# A nanobody against the HTH hxlR-type domain-containing protein

The target is the HTH hxlR-type domain-containing protein from Actinomycetes.

Target sequence: MSEKMLTQTLRALERDGLVRRTIHPEIPPRVEYELTELGVTLRGPLLALTDWSMRHMNEVLEARAAYDQGKEAAHESAS

Starting nanobody: QVQLQESGGGLVQAGGSLRLSCAASGSLSSLYIVGWYRQAPGKLRELVAAITDGGIIRYADSVKGRFTISRDNAKNTVYLQMNSLKAEDTAVYYCNAIQFTRRKITHYWGQGTQVTVSS

Backbone model:
Amino acid sequence: MSEKMLTQTLRALERDGLVRRTIHPEIPPRVEYELTELGVTLRGPLLALTDWSMRHMNEVLEARAAYDQGKEAAHESAS
Amino acid sequence: QVQLQESGGGLVQAGGSLRLSCAASGSLSSLYIVGWYRQAPGKLRELVAAITDGGIIRYADSVKGRFTISRDNAKNTVYLQMNSLKAEDTAVYYCNAIQFTRRKITHYWGQGTQVTVSS
């Protein structure tokens, strides 16, 4: 989960030209993200976001589950 | 360059215990997050436990209270103590690390160790 969230963020930054991704064809593959000159300015925020997600991702997943259950309950009521 | 090697897997009866080890070839203290993932046949790889260099720990809900992650920087090793094992814990367990250097973020994976829990 937290690796997935970091990966999703890094992929968005790749699209924005802030990181460059390299996949080394090892077994298992090694994935490396290099920060561009502008991307280096995001290293601190990326660490902070990663630290935040380590502390809070279980709460986020609980909230997502509750939202999804509420959406299903509302759907069942309307049908 | 970091290489991760898992050990400690095997066959164990339900209710039993195993301790997995992940040895890092470089300094463990240079790795921001180290953790354990598992993949059962026919399922997606899922997080089991992770620990940061600052000591923040996260567990999957399915293992909370039964598994304990720890790191020993002097031995460059991360441990997963698995207690009260269930058949559902059967999987290949992978060590994972995320390294932040000045300009790079690198994901490292081990080759995996099989854990099989029998009834």
């Amino acid at each position: 989960m937290s690796e997935k969230m970091l990966t999703q963020t890094l992929r968005a930054l790749e699209r924005d030209g802030l990181v460059r991704r390299t996949i080394h064809p090892e077994i298992p593959p090694r994935v490396e993200y290099e920060l561009t000159e502008l991307g280096v300015t995001l290293r601190g925020p990326l660490l902070a976001l990663t630290d935040w997600s380590m502390r809070h991702m279980n709460e986020v997943l609980e909230a997502r589950a509750a939202y999804d259950q509420g959406k299903e309950a509302a759907h069942e009521s309307a049908s | 360059q970091v290489q991760l090697q898992e050990s400690g897997g095997g066959l164990v009866q339900a209710g039993g215990s195993l301790r997995l080890s992940c040895a890092a070839s470089g300094s463990l203290s240079s790795l921001y997050i180290v953790g354990w993932y598992r993949q059962a046949p026919g399922k997606l790889r899922e997080l089991v436990a992770a620990i940061t260099d600052g000591g923040i720990i996260r567990y999957a809900d399915s293992v909370k209270g039964r598994f304990t992650i720890s790191r020993d920087n002097a031995k460059n090793t991360v441990y997963l103590q698995m207690n009260s094992l269930k058949a559902e814990d059967t999987a290949v367990y992978y060590c994972n690390a995320i390294q932040f250097t000045r300009r790079k973020i690198t994901h490292y994976w081990g080759q995996g160790t099989q854990v099989t829990v029998s009834s």

Every structure described here is a computed model, and variants are ranked by predicted interface quality, not by measured affinity.

## CDR3 along the target strands

The first variant, K104V/H107I/Y108R, changes three CDR3 residues of the starting nanobody (numbered sequentially along the chain). It ranks far better and becomes the template. In the starting design, K104 makes a salt bridge with target E32, H107 touches E3 and Y33, and Y108 lies against R30. V104 gives up the salt bridge but still rests on E32 and E34. I107 keeps only its backbone pairing with V31, and R108 sits near R30, a like charge. These contacts don't explain so large a gain, and the three substitutions can't be separated.

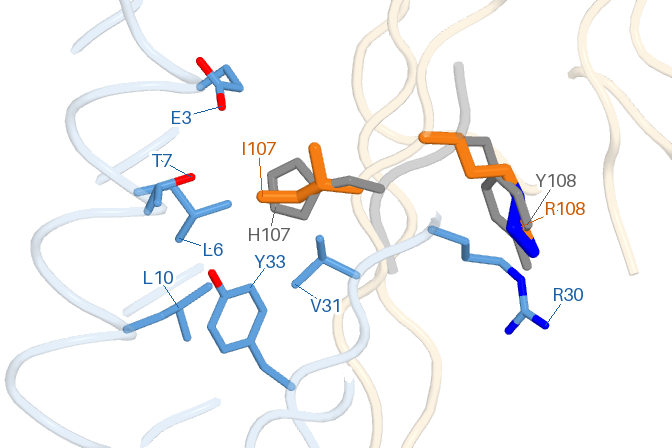
H107I and Y108R beside target residues E3, V31, Y33 and R30, with old side chains in gray, new ones in orange and the target in blue. Dashes in these pictures mark polar contacts in a single prediction; the discussion ignores those that don't recur across predictions.

Next comes F100Y/V104L, also in CDR3. It ranks far worse, with no reliable binding pose, so the template stays. F100 covers target L6, L46 and L47 and touches R43, while V104 lies on E32 and E34. Tyrosine brings a polar hydroxyl to a largely greasy patch, which may count against it, though the longer L104 could be equally to blame.

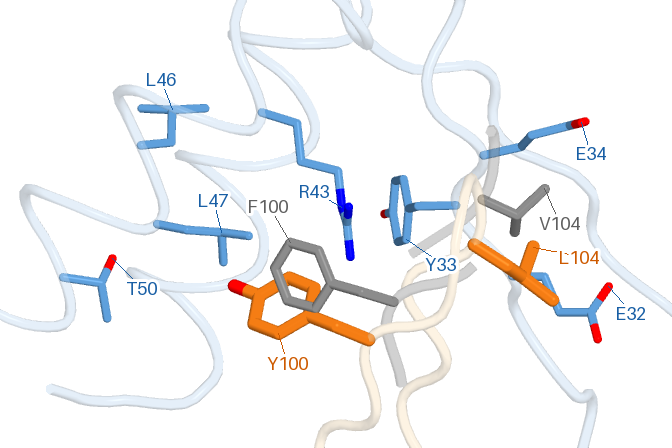
F100Y and V104L, with target residues L46, L47, R43, E32 and E34.

## CDR1 and CDR2 facing the target helices

Variant Y32Q/R58T/R102Y touches all three loops: Y32 in CDR1, R58 in CDR2 and R102 in CDR3. It ranks far worse, and the model no longer places the nanobody with any confidence. In the template, Y32 rests on target L47 and T50. R58 covers M54 and M57 and hydrogen-bonds to N58, whereas R102 makes only marginal contact with L35 and R43. T58 is much shorter than arginine and probably covers less of the helix, but the variant doesn't show which substitution does the damage.

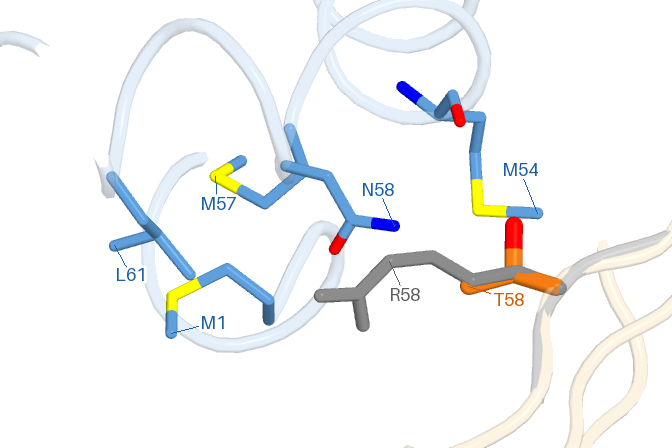
R58T, laid onto the earlier design's pose, near target residues M54, M57 and N58.

T52M/F100Q/T106W pairs one CDR2 substitution with two in CDR3. The result again ranks far worse and has no dependable pose. T52 is a small residue against target M54, and T106 sits on R30 and E32; both receive much bulkier side chains. At position 100, a polar glutamine replaces the phenylalanine that covers L6, L46 and L47. That loss of nonpolar surface is a plausible weakness, but not an isolated one.

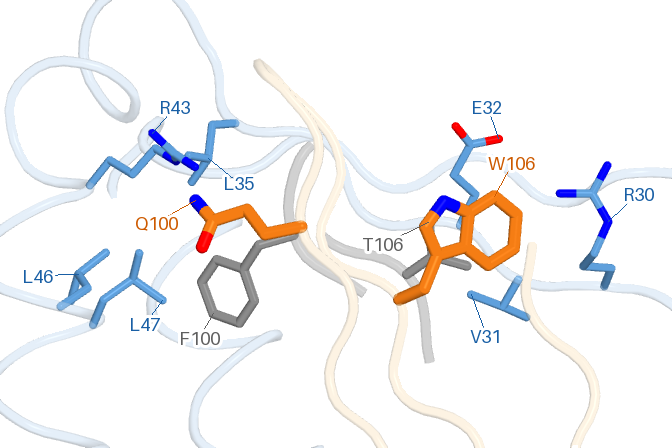
F100Q and T106W, with target residues L46, L47, R30 and E32.

## The middle of CDR3

Variant R103K/I105V makes two conservative substitutions, one keeping the positive charge and the other trimming a nonpolar side chain. Even so, it ranks far worse, and its pose is lost. R103 pairs backbone to backbone with target L35, hydrogen-bonds to the L35 backbone through its side chain, and lies against V40. I105 covers L10 and pairs with the backbone of Y33. Valine is smaller than isoleucine and may fill the space by L10 less well, but the contacts don't account for a loss this large.

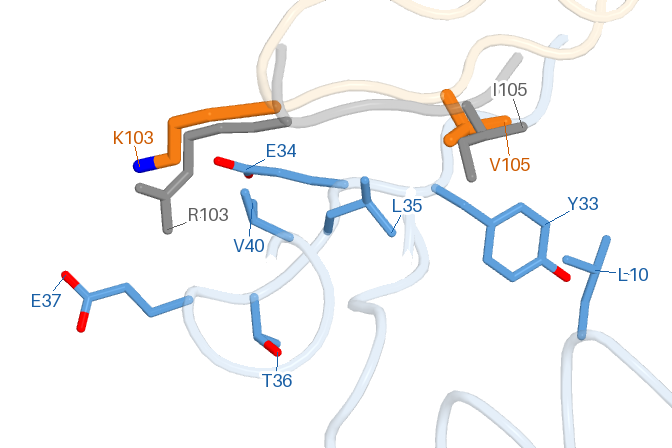
R103K and I105V, with target residues L35, V40, L10 and Y33.

## Position 58 and its surroundings

R58I/I98V joins a CDR2 substitution to one at the start of CDR3. This variant ranks worse, though it still has a modelled interface to inspect. I58 stays on target M54 and M57 but loses the hydrogen bond to N58, which its nonpolar side chain can't replace; that is a likely part of the cost. V98 remains on L6 and lets go of E3, and the binder's A50 loses M54. I98V could also contribute, so R58I doesn't carry the blame alone.

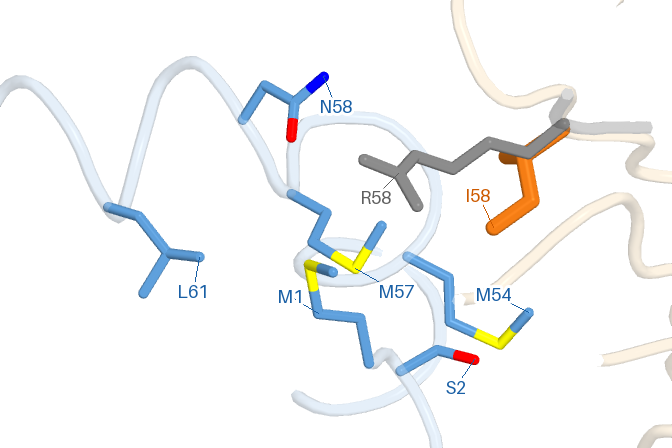
R58I beside target residues M54, M57 and N58.

In I33Q/R58W, CDR1 gains a polar side chain and CDR2 a large aromatic one. The variant ranks better and replaces the template. I33 had rested on target M54; Q33 instead hydrogen-bonds to the backbone of M1. W58 keeps the bond to N58 and spreads over M57, N58 and L61. Elsewhere, the binder's Y32 gains hydrogen bonds to T50 and D51, and Y37 gains one to the backbone of E3, while I98 loses E3 and F100 loses L6. The broad nonpolar surface of tryptophan plausibly suits M57 and L61, but Q33 shares the credit.

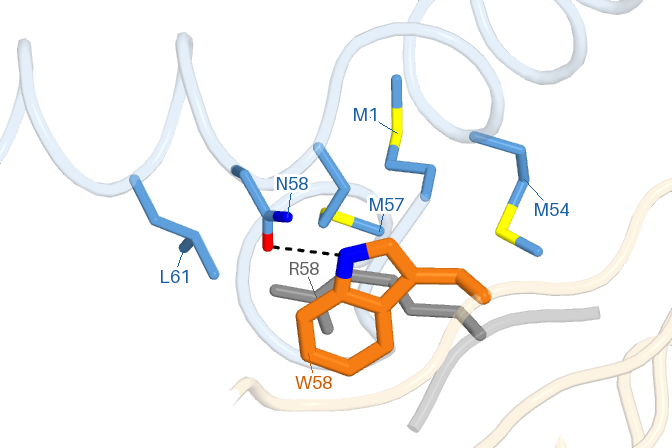
R58W, with target residues M57, N58 and L61.

T52L/R108M puts a larger nonpolar residue in CDR2 and removes a positive charge from CDR3. It ranks far worse, so the template is unchanged. L52 still touches target M54, and M108 still lies on R30, now without the like charge. The clearer change is at a residue that wasn't substituted: the binder's Y32 loses its hydrogen bonds to T50 and D51. The binder's Q33 and L47 pick up contact with M54. The extra bulk at 52 may disturb the fit, although R108M is not ruled out.

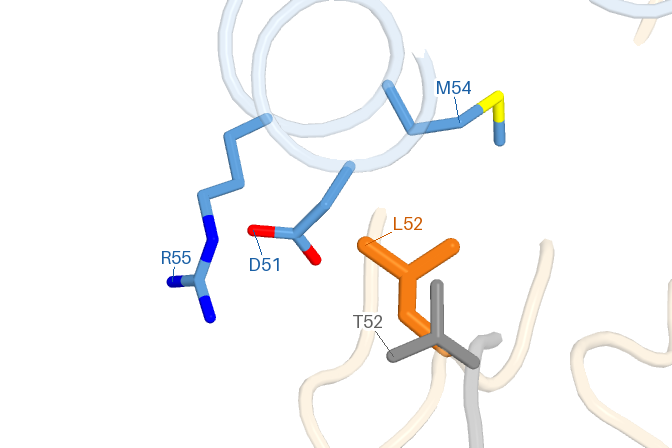
T52L beside target residues D51, M54 and R55.

## From position 32 to the CDR3 backbone

Variant Y32V/T101S/R103I shortens one CDR1 side chain and alters two CDR3 residues. It ranks far worse. V32 touches only target L47, having lost the hydrogen bonds to T50 and D51 that its nonpolar side chain can't make. S101 keeps the backbone hydrogen bond to R43. I103 retains its backbone pairing with L35 but loses the side-chain bond there and the contact with V40, shifting to E34. The pairing between the binder's I107 and V31 also disappears. Lost polar contacts at 32 and 103 are the likeliest reason, with their shares unknown.

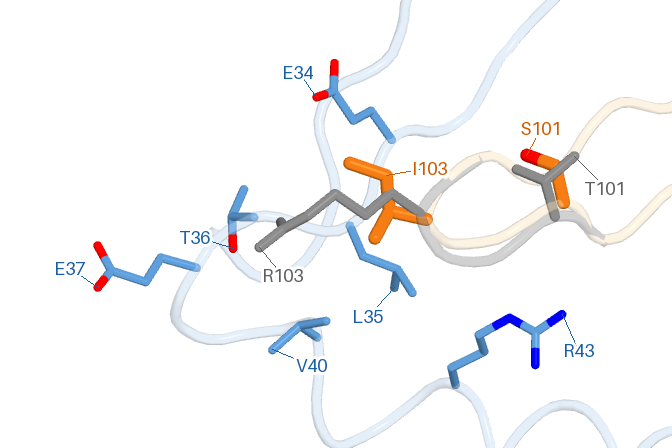
R103I and T101S, with target residues L35, E34, V40 and R43.

T101I/I105L stays within CDR3 and makes two nonpolar replacements. This variant, too, ranks far worse. I101 has no steady contact with the target, so the backbone hydrogen bond to R43 is gone. L105 still pairs with the backbone of Y33, but its side chain moves from L10 to L6 and Y33. Further away, the binder's W58 trades L61 for M54, and Y32 loses some of its contact with D51. Leucine and isoleucine are alike in size and polarity, so side-chain shape may matter at 105, unless T101I is the main fault.

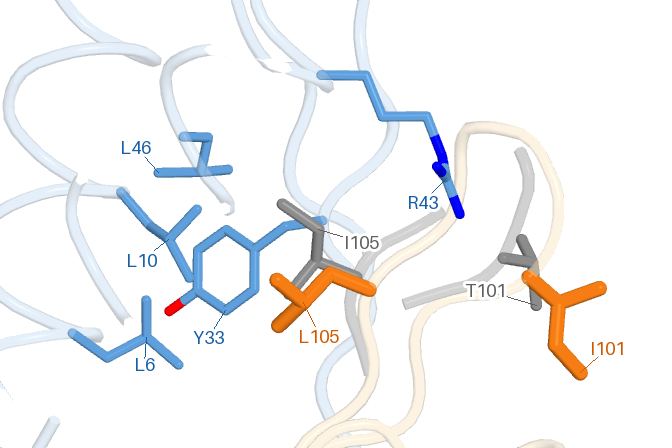
T101I and I105L, with target residues R43, L10, L6 and Y33.

With Y32H/T52I, a smaller aromatic ring enters CDR1 and a larger nonpolar side chain enters CDR2. The variant ranks far worse, and no trustworthy pose remains. The template's Y32 touches target L47, T50 and D51 and hydrogen-bonds to the last two, while T52 rests on M54. Without a reliable model, the contacts can't show whether H32, I52 or both are at fault.

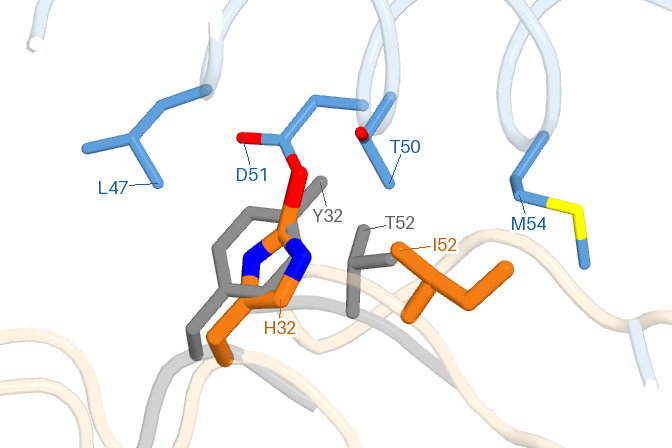
Y32H and T52I, with target residues L47, T50, D51 and M54.

## CDR2 and CDR3 together

W58Y/R103G swaps one aromatic residue for another in CDR2 and strips a side chain from CDR3. It ranks far worse, with the binding pose left undefined. W58 covers target M57 and L61 and hydrogen-bonds to N58. R103 bonds to the L35 backbone and covers V40 through a side chain that glycine simply lacks. That absence is a reasonable explanation, but it leaves the effect of W58Y open.

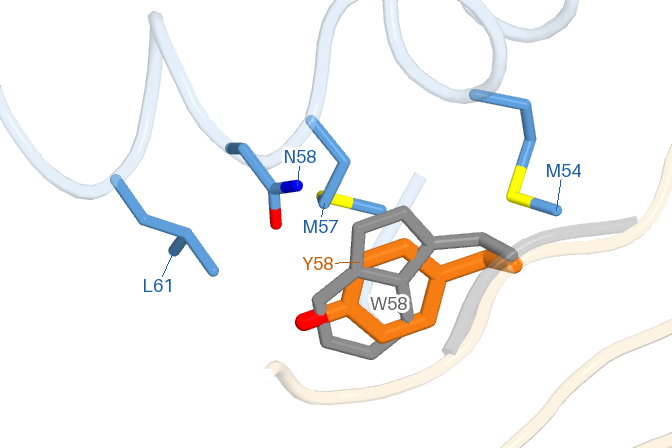
W58Y, laid onto the earlier design's pose, near target residues M57, N58 and L61.

Variant R102G/I105T/R108Y makes three CDR3 substitutions, the last restoring the starting residue at 108. It ranks far worse and yields no credible pose. R102 contributes a backbone hydrogen bond to target R43, I105 covers L10, and R108 lies on R30. T105 is smaller and more polar than isoleucine, a probable handicap beside L10, though the other two substitutions can't be excluded.

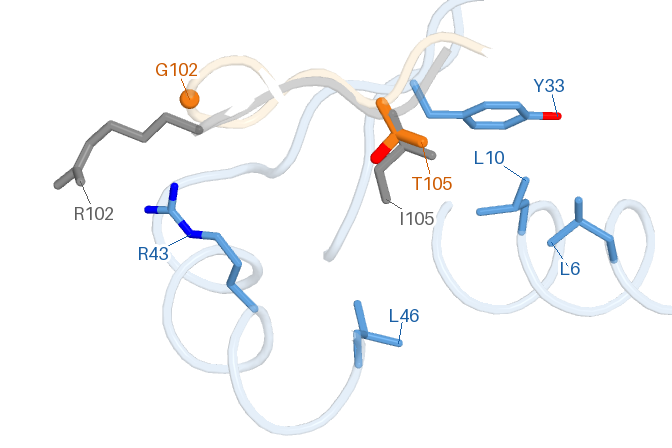
R102G and I105T, with target residues R43, L10 and Y33.

F100V/I105V trims two nonpolar CDR3 side chains at once. The variant ranks far worse, again without a settled pose. F100 covers target L46 and L47, and I105 covers L10 while pairing with the backbone of Y33. Both replacements stay nonpolar but are smaller, so reduced coverage of these leucines is the likely problem.

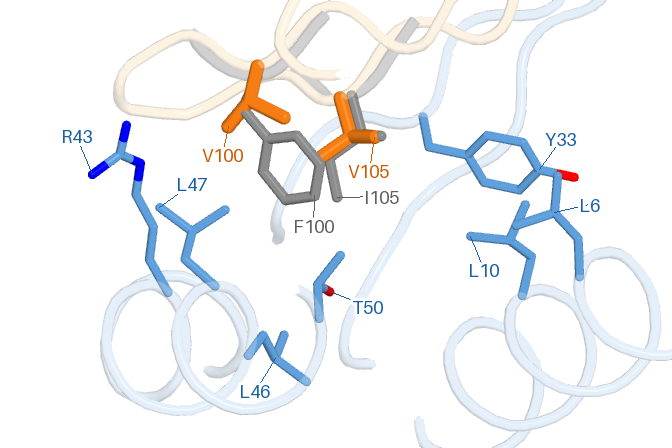
F100V and I105V, with target residues L46, L47, L10 and Y33.

F100V/I107L repeats the valine at 100 and pairs it with a leucine at 107. This one ranks worse, a milder drop than the last, and the template stands. V100 keeps target L47 but loses L46, in line with its smaller size. L107 still pairs with the backbone of V31 but gives up E3. The binder's Y32 exchanges its bond to T50 for one to the L47 backbone, and Q33 and W58 gain M54. How much I107L adds to the loss is unclear.

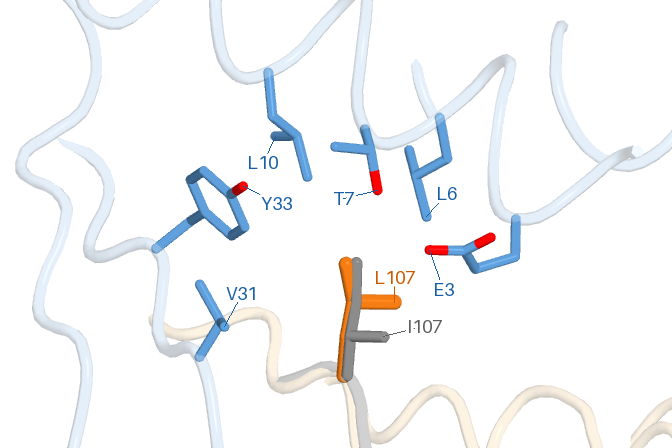
I107L, with target residues E3 and V31.

W58Q/R108Y replaces the CDR2 tryptophan with a polar side chain and again puts tyrosine at 108. It ranks far worse. Q58 hydrogen-bonds to the backbone of target M54 and touches M54 and M57, but loses both the bond to N58 and the contact with L61. Y108 stays on R30. The binder's Y32 also loses its bond to T50. Glutamine offers less nonpolar surface than tryptophan, which probably hurts here, with R108Y a possible partner in the loss.

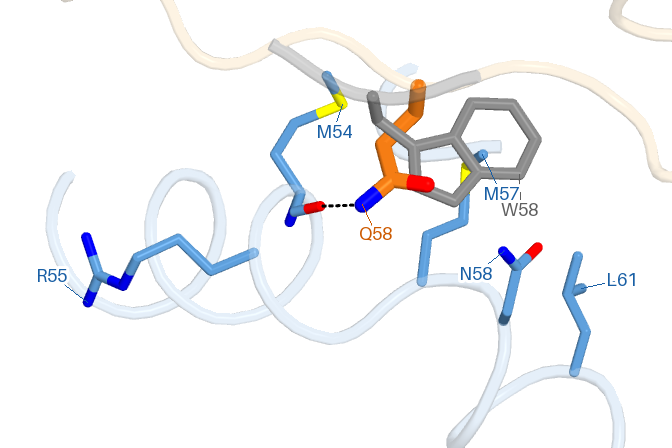
W58Q beside target residues M54, M57, N58 and L61.

## Both sides of the helical surface

Y32R/I98V places a positive charge in CDR1 and a slightly smaller nonpolar residue in CDR3. It ranks better and becomes the new template. R32 makes a salt bridge with target D51, hydrogen-bonds to T50 and to the backbone of L47, and still rests on L47. V98 keeps its contact with L6. The binder's I107 also reaches L6, and R108 forms a salt bridge with E26. Opposite charges at R32 and D51 offer a sensible reason for the gain, but I98V comes along with it and may help or hinder.

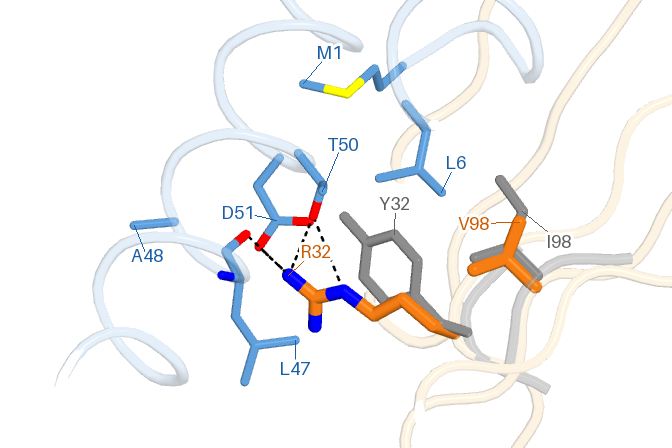
Y32R and I98V, with target residues L47, T50, D51 and L6.

Variant T52V/W58V/T106I sets three branched nonpolar side chains into CDR2 and CDR3. It ranks far worse, and the pose can't be relied on. The template has T52 on target M54, W58 on M57 and L61 with a bond to N58, and T106 on R30 and E32. V58 is far smaller than tryptophan and can't hydrogen-bond through its side chain, so it is a strong suspect, but not a proven one.

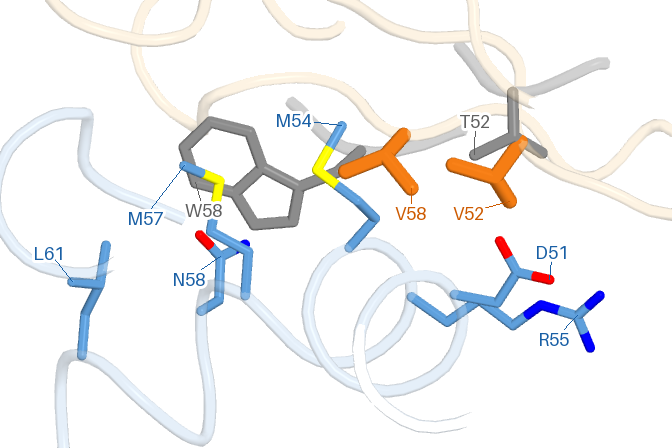
T52V and W58V, with target residues M54, M57, N58 and L61.

T52D/W58Y/F100M adds a negative charge in CDR2, returns tyrosine to 58 and gives position 100 a flexible nonpolar side chain. The variant ranks far worse, with no convincing placement on the target. D52 would put a charge where T52 meets nonpolar M54, a likely mismatch. W58Y and F100M also alter the contacts with M57, L61, L46 and L47, so the cause stays shared.

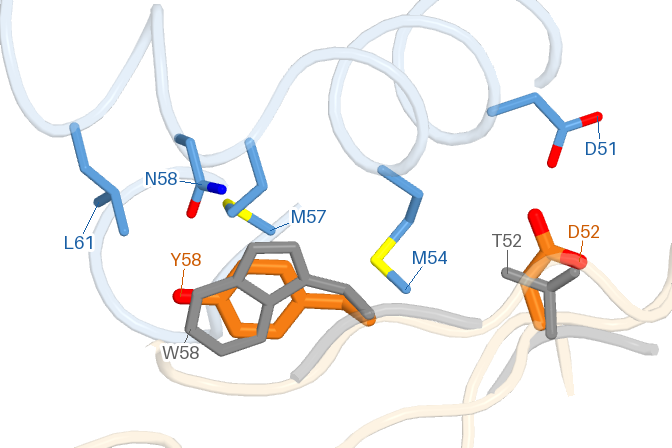
T52D and W58Y, laid onto the earlier design's pose, with target residues M54, M57, N58 and L61.

The best-ranked design is therefore the Y32R/I98V variant, which also carries I33Q, R58W, K104V, H107I and Y108R. It ranks far better than the starting nanobody, and its modelled interface is confident.

Final nanobody: QVQLQESGGGLVQAGGSLRLSCAASGSLSSLRQVGWYRQAPGKLRELVAAITDGGIIWYADSVKGRFTISRDNAKNTVYLQMNSLKAEDTAVYYCNAVQFTRRVITIRWGQGTQVTVSS

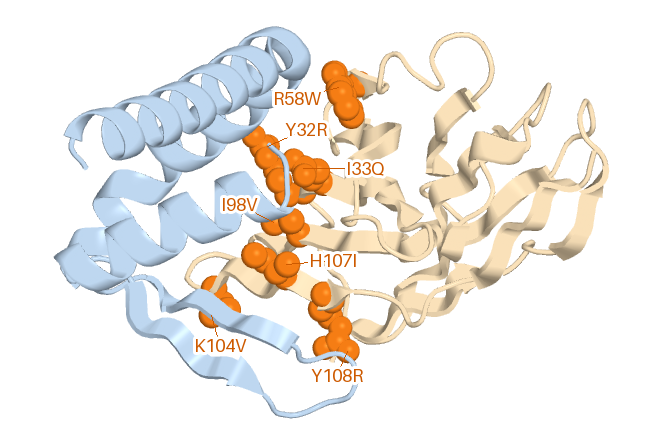
The whole final complex, with the target in pale blue, the binder in pale orange and the side chains that differ from the start as orange spheres.

## What this target wants from a binder

The predictions favor a nanobody that covers the target's helices with CDR1 and CDR2 while CDR3 pairs with its strands. At 32, they favor a side chain that can bond to T50 and D51. Arginine, with its positive charge, ranks best, tyrosine serves before it, and the variants with glutamine, valine or histidine all fall. Q33 suits the M1 backbone, though it arrives together with W58.

Position 58 appears to want a large side chain that covers M57 and L61 and still bonds to N58. Tryptophan does both. Variants with threonine, isoleucine, glutamine, valine or tyrosine rank lower, although tyrosine is only tried beside other risky substitutions. At 52, small, polar, uncharged threonine is the safe choice against M54: methionine, leucine, isoleucine, valine and aspartate all appear in losing variants, never alone.

In CDR3, the predictions favor F100 over the leucines L46 and L47, I105 against L10, and R103 beside L35 and V40. Every variant that replaces one of these ranks lower, including those with close relatives such as lysine at 103 or valine at 105. V104, I107 and R108 come in as a set, so their separate worth is unknown. V98 is tolerated in the best design, but its own effect is unresolved. T101 and R102 reach R43 through their backbones, so substitutions there call for care even though the side chains seem less important.

What to avoid, then, is trimming the nonpolar residues that face the leucines, adding bulk or negative charge at 52, and giving up the polar contacts at 32, 58 and 103. Most of these lessons rest on combined substitutions, and testing each one singly would make them firmer.